Engineer: The site on this Aquimarina protein of the nuclear transport factor 2 family mixes greasy aromatic side chains with polar loops and a charged helix. How does a nanobody cover the former while satisfying the latter?

Target: MLGTGCNNQKEKQNFSIEKDQKSVMAILKILDNHTISTEDKMKVWVDDLVHMAPNQPLITDKMALIAHIDKEKEFGFADMKHEITEIHSYQEIVVMQGKVTGTFYPANTETSNTFSTKNLFVFRRIKNDSLKIWKVIFNMTS

Starting nanobody, numbered sequentially rather than by an antibody scheme: QVQLQESGGGLVQAGGSLRLSCAASGNIANLYLMGWYRQAPGKEREFVAAINTDGDTTYADSVKGRFTISRDNAKNTVYLQMNSLKPEDTAVYYCASIFNGYWGQGTQVTVSS

Predicted complex (target, then binder):
């Protein structure tokens, strides 16, 4: 039986925890930056996404997510910082628990409001071991 | 889905007062940042005031000292008390659930000189 004595498990694994953490951090930096266009932000999502925001219906496609993000811009903009609290790599997905701290700037004003959330992300592995966001759920914590 | 319904608009003389109300579907204690925006004819919609779940308030400079935002979670309602109204305050006023991305339908406020 070929492979029964396979002691080289690194050669059979399709992922690296360190690479996954770096990939997730890069994706989160794109989400954090309000100056990145909605179109460019969509590049980090899979087409069959699930977006579960508080007090919202599920959003299950990119066109709906674009509309949601663009509607939020009608109110102002936010600078955010995602932080990873836990990350777990699996063969086909990466699961990340995190939080956001942020500052919302209402349109045409110098005043601001701080906010925070707790988040759970599921990333899907795609070609070349890269990751894209498949699912997210979050709730406001302040 | 959250639905927001404004009321309390109308015609008022300069120097007068109005109180706007915004009734929300569901429990507004779960709607974190609530606010008011306004839009005058031919202008962009602009921020007026916001109140978070802790009761912290923020105001646009043009309304500070004249307008007061408040919330009553038991009534699922957000209020805008508008005093010392000026003709420049004439606009459609919209209630907003800012972090949830919802607008009300708007209520007209007209301040005559």
């Amino acid at each position: 039986m070929l492979g029964t004595g396979c002691n080289n498990q690194k050669e059979k694994q399709n992922f690296s925890i360190e690479k996954d953490q770096k990939s997730v951090m890069a994706i989160l930096k794109i989400l954090d930056n309000h100056t990145i266009s909605t179109e460019d932000k969509m590049k980090v999502w899979v087409d069959d996404l699930v977006h579960m925001a508080p007090n919202q219906p599920l959003i299950t496609d990119k066109m709906a997510l674009i509309a949601h993000i663009d509607k939020e811009k009608e109110f102002g903009f936010a600078d955010m910082k995602h932080e990873i609290t836990e990350i777990h790599s699996y063969q086909e997905i990466v699961v990340m628990q995190g939080k956001v701290t942020g500052t919302f700037y209402p349109a045409n004003t110098e005043t601001s409001n701080t906010f925070s959330t707790k988040n759970l992300f599921v990333f899907r592995r795609i070609k070349n071991d890269s990751l894209k966001i498949w699912k997210v759920i979050f709730n406001m914590t302040s | 889905q959250v639905q927001l319904q404004e009321s309390g608009g109308g015609l008022v003389q300069a120097g007068g007062s109005l109180r706007l109300s915004c009734a929300a579907s569901g429990n507004i204690a779960n709607l974190y940042l609530m606010g008011w925006y306004r839009q005058a004819p031919g202008k962009e919609r602009e921020f007026v005031a916001a109140i978070n779940t802790d009761g912290d308030t923020t105001y646009a400079d043009s309304v500070k000292g004249r307008f007061t935002i408040s919330r009553d979670n038991a009534k699922n309602t957000v209020y805008l008390q508008m005093n010392s109204l000026k003709p420049e305050d004439t606009a459609v006023y919209y209630c907003a659930s800012i972090f949830n991305g919802y607008w009300g339908q708007g209520t007209q406020v007209t301040v005559s000189s």

Analyst: Initially, its CDR3 covers target Phe75, Phe104, Phe115 and Met140, while CDR1 meets target Asn55. All structures and binding changes here are computed, not measured.

Engineer: Does the binder mutant with Ala29Glu and Asn100Glu enhance binding?

Analyst: Yes, predicted binding improves, and both substitutions carry forward. In CDR1, position 29 gains a backbone hydrogen bond to target Asn55. In CDR3, Asn100 hydrogen-bonds with target Pro54 and Gln56, whereas Glu100 rests against Asn55 and Gln56. Either substitution could be responsible.

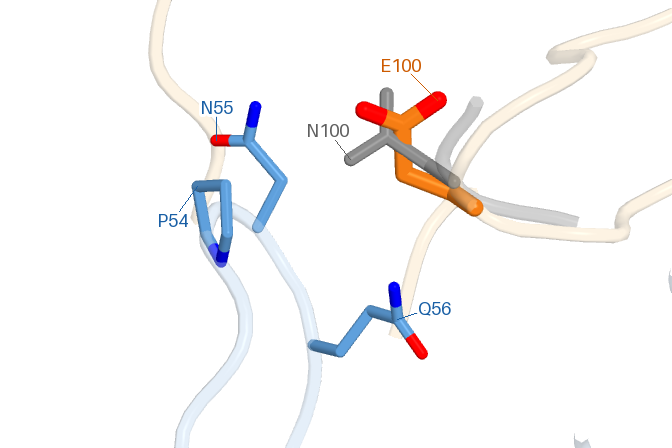
Asn100Glu beside target Pro54, Asn55 and Gln56, with the old side chain gray, the new one orange and target residues blue. Dashes in these pictures mark polar contacts in a single prediction; the text follows the consensus of the predictions, so the two can differ.

Engineer: I'm deciding whether to order Tyr32Ser with Ser97Ala. Does it bind better or worse than the running best?

Analyst: Worse; predicted binding drops. CDR1's Tyr32 lies against target Phe115, Met140 and Ser142 and hydrogen-bonds to the Ser142 backbone; serine reaches only Met140. Position 97 in CDR3 grazes target Phe75 either way, so the missing ring is the likelier cause.

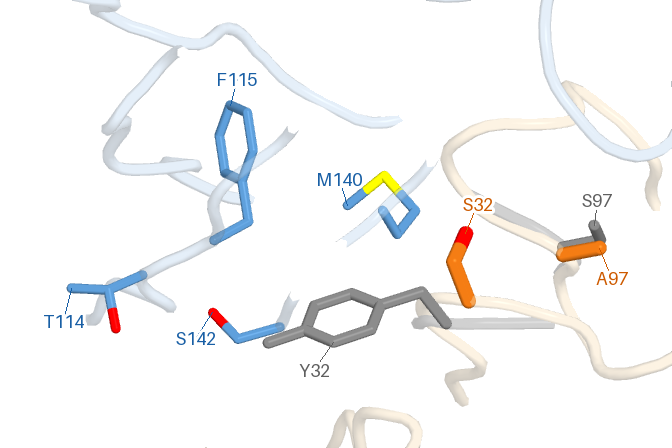
Tyr32Ser and Ser97Ala with target Thr114, Phe115, Met140 and Ser142.

Engineer: Is Glu29Ser predicted to bind more strongly?

Analyst: No, it appears comparable, so Glu29 stays. The hydrogen bond to target Asn55 uses the binder's backbone, which serine supplies equally well.

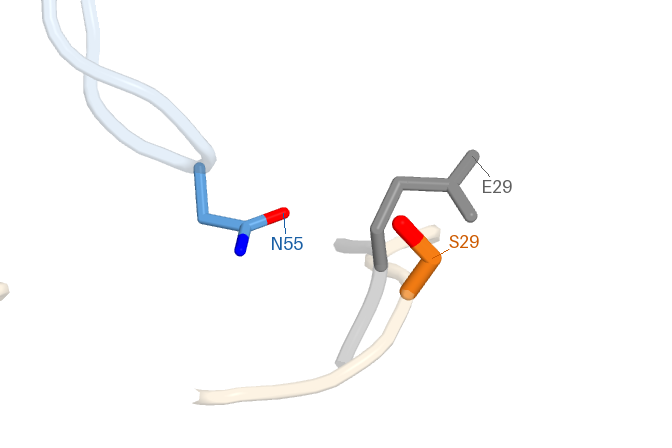
Glu29Ser next to target Asn55.

Engineer: Predict the consequence of Leu33Phe with Ala96Lys for target engagement.

Analyst: Probably much weaker engagement. CDR1's Leu33 sits against target Phe104 and Asn113, and CDR3's Ala96 against Phe75. The mutant has no reliably predicted binding arrangement, so its contacts are unknown. Extra bulk, or a charge beside an aromatic ring, may be hard to accommodate.

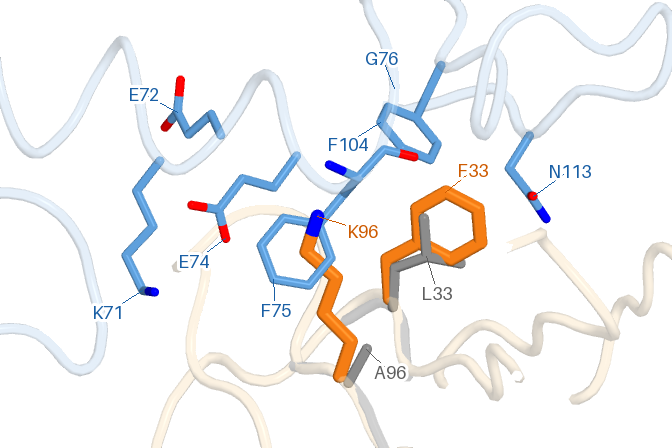
Leu33Phe and Ala96Lys overlaid on the earlier design's pose, near target Glu74, Phe75, Phe104 and Asn113.

Engineer: What do Ala50Tyr and Thr58Leu, both in CDR2, do to complex formation?

Analyst: It is predicted to be strongly disfavoured. Ala50 only brushes target Asn113, while tyrosine meets Phe104, Pro106 and Asn113. Leu58 touches target Pro106, Thr111 and Ser112 but cannot make threonine's hydrogen bond to Asn113. Binder Glu29 and Leu33 also lose contacts, suggesting that the added bulk shifts the nanobody.

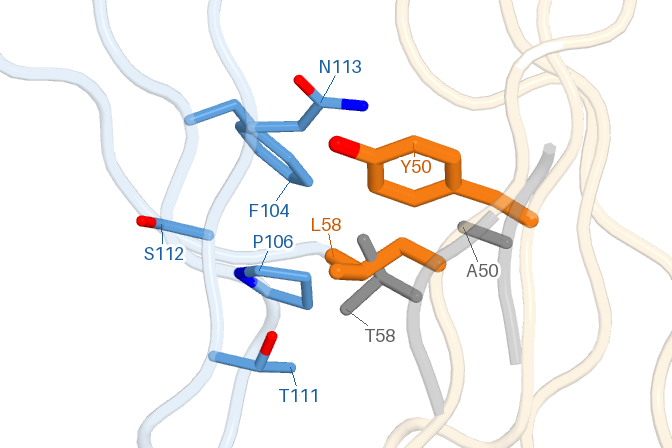
Ala50Tyr and Thr58Leu among target Phe104, Pro106, Thr111, Ser112 and Asn113.

Engineer: Does Asp54Asn with Thr58Ser enhance binding?

Analyst: Yes, it enhances predicted binding, and both join the running best. In CDR2, Asp54 has no stable contact and Asn54 just grazes target Ser142. Ser58 keeps the contact with target Thr111 and the hydrogen bond to Asn113, but packs less against the latter. These contacts don't explain the gain.

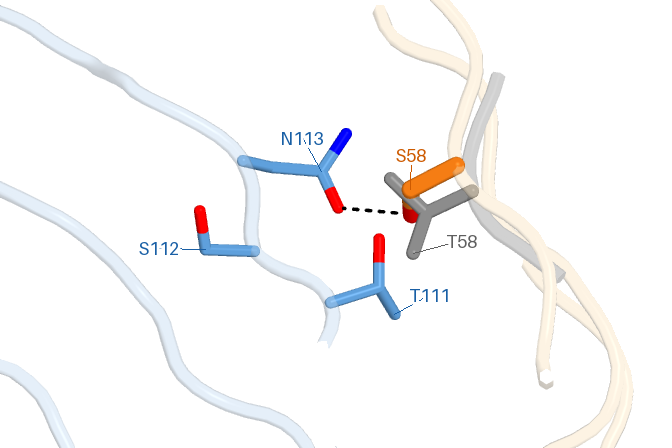
Thr58Ser beside target Thr111, Ser112 and Asn113.

Engineer: Would Glu29Ala with Ser58Thr bind better or worse than the running best?

Analyst: Neither; the prediction is about the same, and neither is kept. Ala29 loses the backbone bond to target Asn55, and binder Glu100 slips off that residue. Thr58 retains its hydrogen bond to target Asn113 and packs there again. These differences may be minor or may cancel.

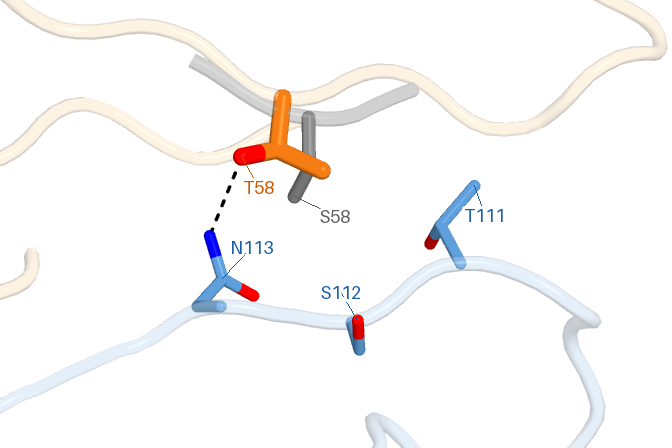
Ser58Thr with target Thr111, Ser112 and Asn113.

Engineer: Is Glu29Ser with Asn54Gly predicted to bind more strongly?

Analyst: No, it appears comparable, so the running best stands. Ser29 keeps the backbone bond to target Asn55 and adds a side-chain one, while Gly54 gives up a marginal touch on Ser142. Asparagine itself seems dispensable at 54.

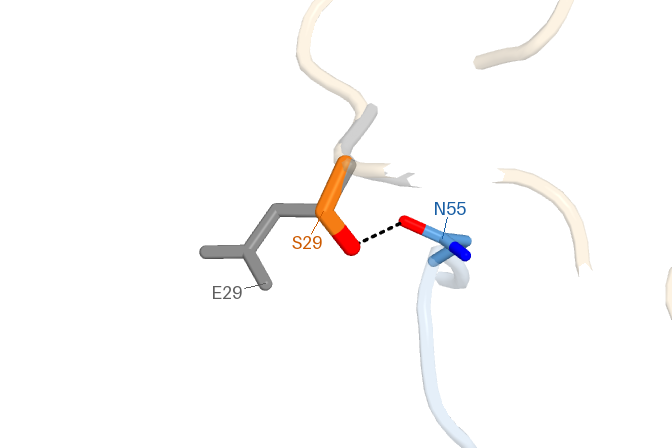
Glu29Ser facing target Asn55.

Engineer: What is the consequence of Gly101Phe for engagement?

Analyst: Probably stronger engagement, and Phe101 carries forward. This CDR3 glycine hardly reaches target Lys71 and Phe75, whereas phenylalanine lies along the helix against His68, Lys71, Glu72 and Phe75. Even charged residues have hydrocarbon stems, so the ring plausibly buries those along with its aromatic neighbours. Binder Glu100 also gains a hydrogen bond to target Asn55.

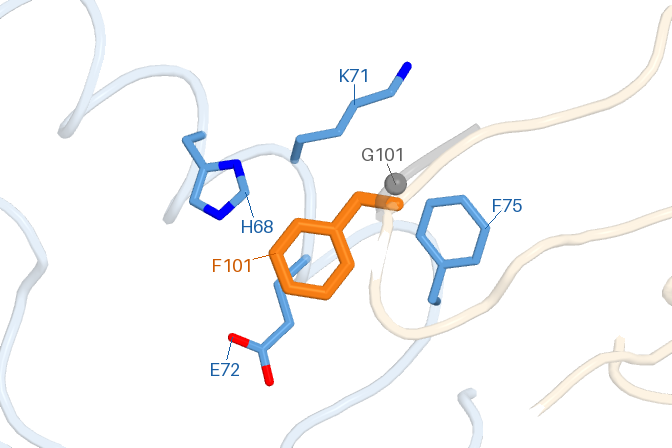
Gly101Phe with target His68, Lys71, Glu72 and Phe75.

Engineer: Predict the outcome of Leu31Ser with Leu33Glu on complex formation.

Analyst: Complex formation is predicted to be disfavoured. These CDR1 leucines rest on target Asn55 and Asn113 respectively, and their polar replacements scarcely touch them. Binder Ile28, Glu29 and Tyr32 lose contacts too. New framework contacts with target Ala107 and Asn108 apparently cannot make up for a loosened CDR1.

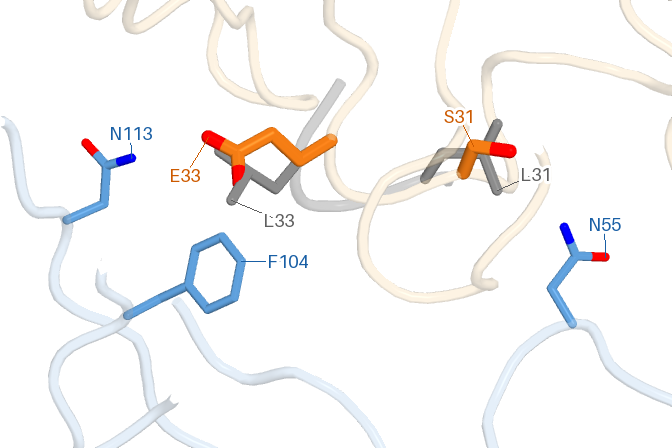
Leu31Ser and Leu33Glu with target Asn55, Phe104 and Asn113.

Engineer: Does Ser58Arg enhance binding?

Analyst: No, it reduces predicted binding. Arginine still touches target Thr111, but exchanges the hydrogen bond to Asn113 for one to the Ser112 backbone. Binder Ile28 and Glu29 lose target Asn55, and Glu100 loses Gln56. The long side chain may displace the binder, so a new hydrogen bond need not mean a net gain.

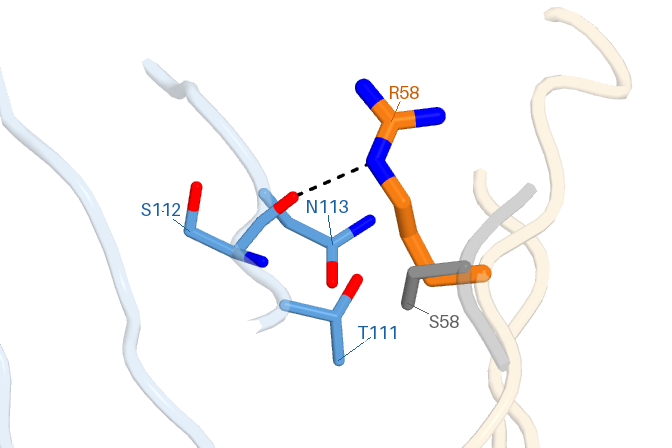
Ser58Arg near target Thr111, Ser112 and Asn113.

Engineer: If I order Tyr59His, should I expect better or worse binding than the running best?

Analyst: Neither; expect about the same, so Tyr59 remains. Both rings only skim target Thr111, suggesting that this CDR2 position is peripheral.

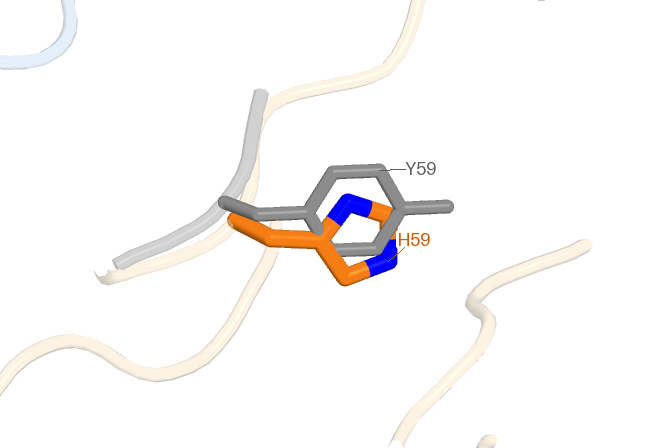
Tyr59His, with no target residue near enough to be drawn.

Engineer: Is Glu100His with Phe101Ser predicted to bind more strongly?

Analyst: No, it appears to bind far more weakly. His100 stays against target Asn55 and Gln56 but hydrogen-bonds to the Pro54 backbone instead of Asn55. Ser101 retains only Phe75 from the helix patch, and binder Ile28, Glu29 and Leu31 lose their hold on Asn55. Removing the ring probably matters, though histidine may contribute.

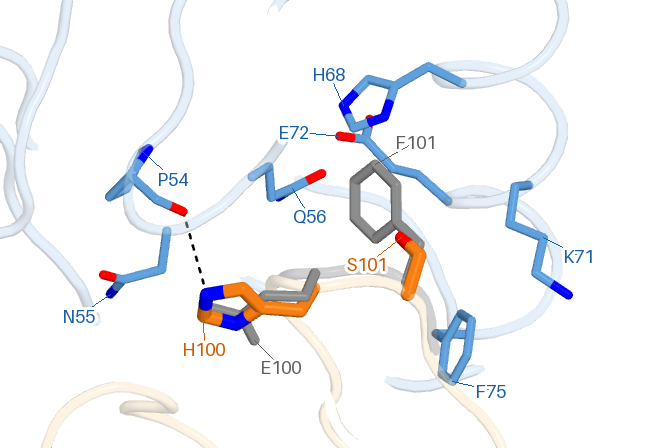
Glu100His and Phe101Ser with target Pro54 to Gln56, His68, Lys71, Glu72 and Phe75.

Engineer: Predict the consequence of Tyr32Thr with Leu33Ile for engagement.

Analyst: Probably much weaker engagement. In the running best, Tyr32 hydrogen-bonds to the backbone of target Thr114 and Ser142 and covers Phe115, Met140 and Ser142. Threonine keeps only Met140. Ile33 holds target Asn113 and adds Phe115, while CDR3's contacts with Gln56 rearrange. Both mutants lacking Tyr32 fare worse, which implicates the tyrosine without isolating it.

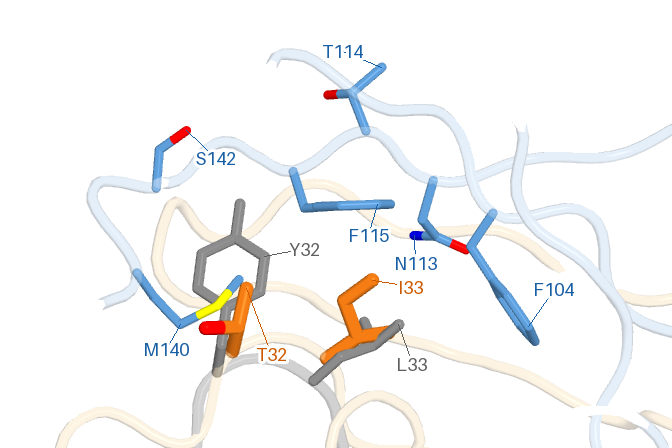
Tyr32Thr and Leu33Ile with target Phe104, Asn113, Thr114, Phe115, Met140 and Ser142.

Engineer: How does Ser58Thr alone affect complex formation?

Analyst: It is predicted to leave it unaffected, so Ser58 stays. Threonine packs against target Asn113 instead of Thr111, and its hydroxyl preserves the bond to Asn113. This hints that the earlier gain from Asp54Asn with Thr58Ser owes more to removing the aspartate.

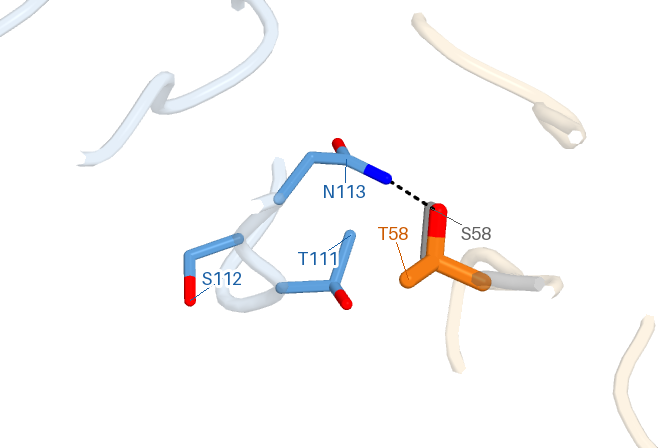
Ser58Thr alongside target Thr111, Ser112 and Asn113.

Engineer: Does Glu100Ser with Phe101Gly enhance binding?

Analyst: No, it greatly reduces predicted binding. Ser100 trades packing for a backbone bond to target Gln56 while still hydrogen-bonding to Asn55. Gly101 leaves the helix patch nearly bare, and binder Ile28 and Phe99 lose contacts with Asn55 and Gln56 respectively. That fits the benefit of Gly101Phe alone, though position 100 may share the cost.

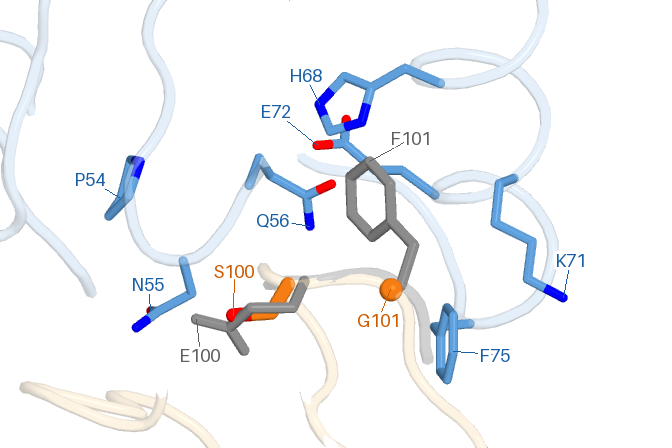
Glu100Ser and Phe101Gly with target Pro54 to Gln56, His68, Lys71, Glu72 and Phe75.

Engineer: Which design is best overall?

Analyst: The one carrying Ala29Glu, Asp54Asn, Thr58Ser, Asn100Glu and Gly101Phe. It has a confidently modelled interface and is predicted to bind far better than the start.

Final nanobody: QVQLQESGGGLVQAGGSLRLSCAASGNIENLYLMGWYRQAPGKEREFVAAINTNGDTSYADSVKGRFTISRDNAKNTVYLQMNSLKPEDTAVYYCASIFEFYWGQGTQVTVSS

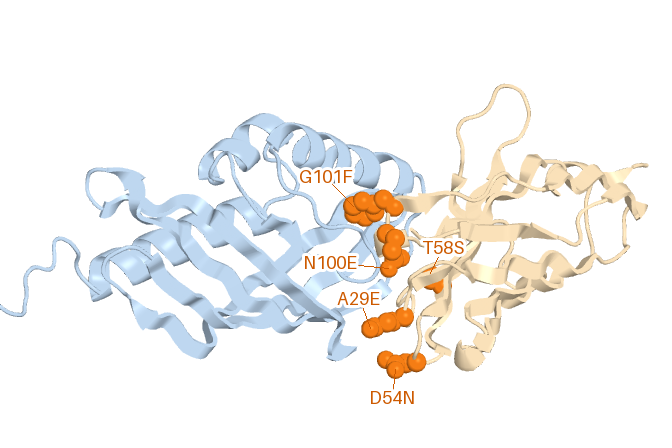
The whole final complex, with the target pale blue, the binder pale orange and side chains that differ from the start as orange spheres.

Engineer: So what does this target want from a binder?

Analyst: The predictions favour aromatic cover on both its helix and its strands: binder Phe101 against target His68, Lys71, Glu72 and Phe75, and binder Tyr32 over Phe115 and Met140, with hydrogen bonds to the nearby backbone. Binder Tyr37, Ile98, Phe99 and Trp103 complete the hydrophobic core, though they are untested.

At the polar edges, they favour a small hydroxyl side chain at binder position 58 for target Asn113, and the binder's CDR1 backbone, Leu31 and Glu100 around target Asn55. Binder positions 29 and 59 tolerate the alternatives tried, and 54 accepts asparagine or glycine.

Avoid shrinking binder residues 32 or 101, or putting a long side chain at 58. On the evidence of paired substitutions only, also keep the leucines at 31 and 33 and the small alanines at 50 and 96.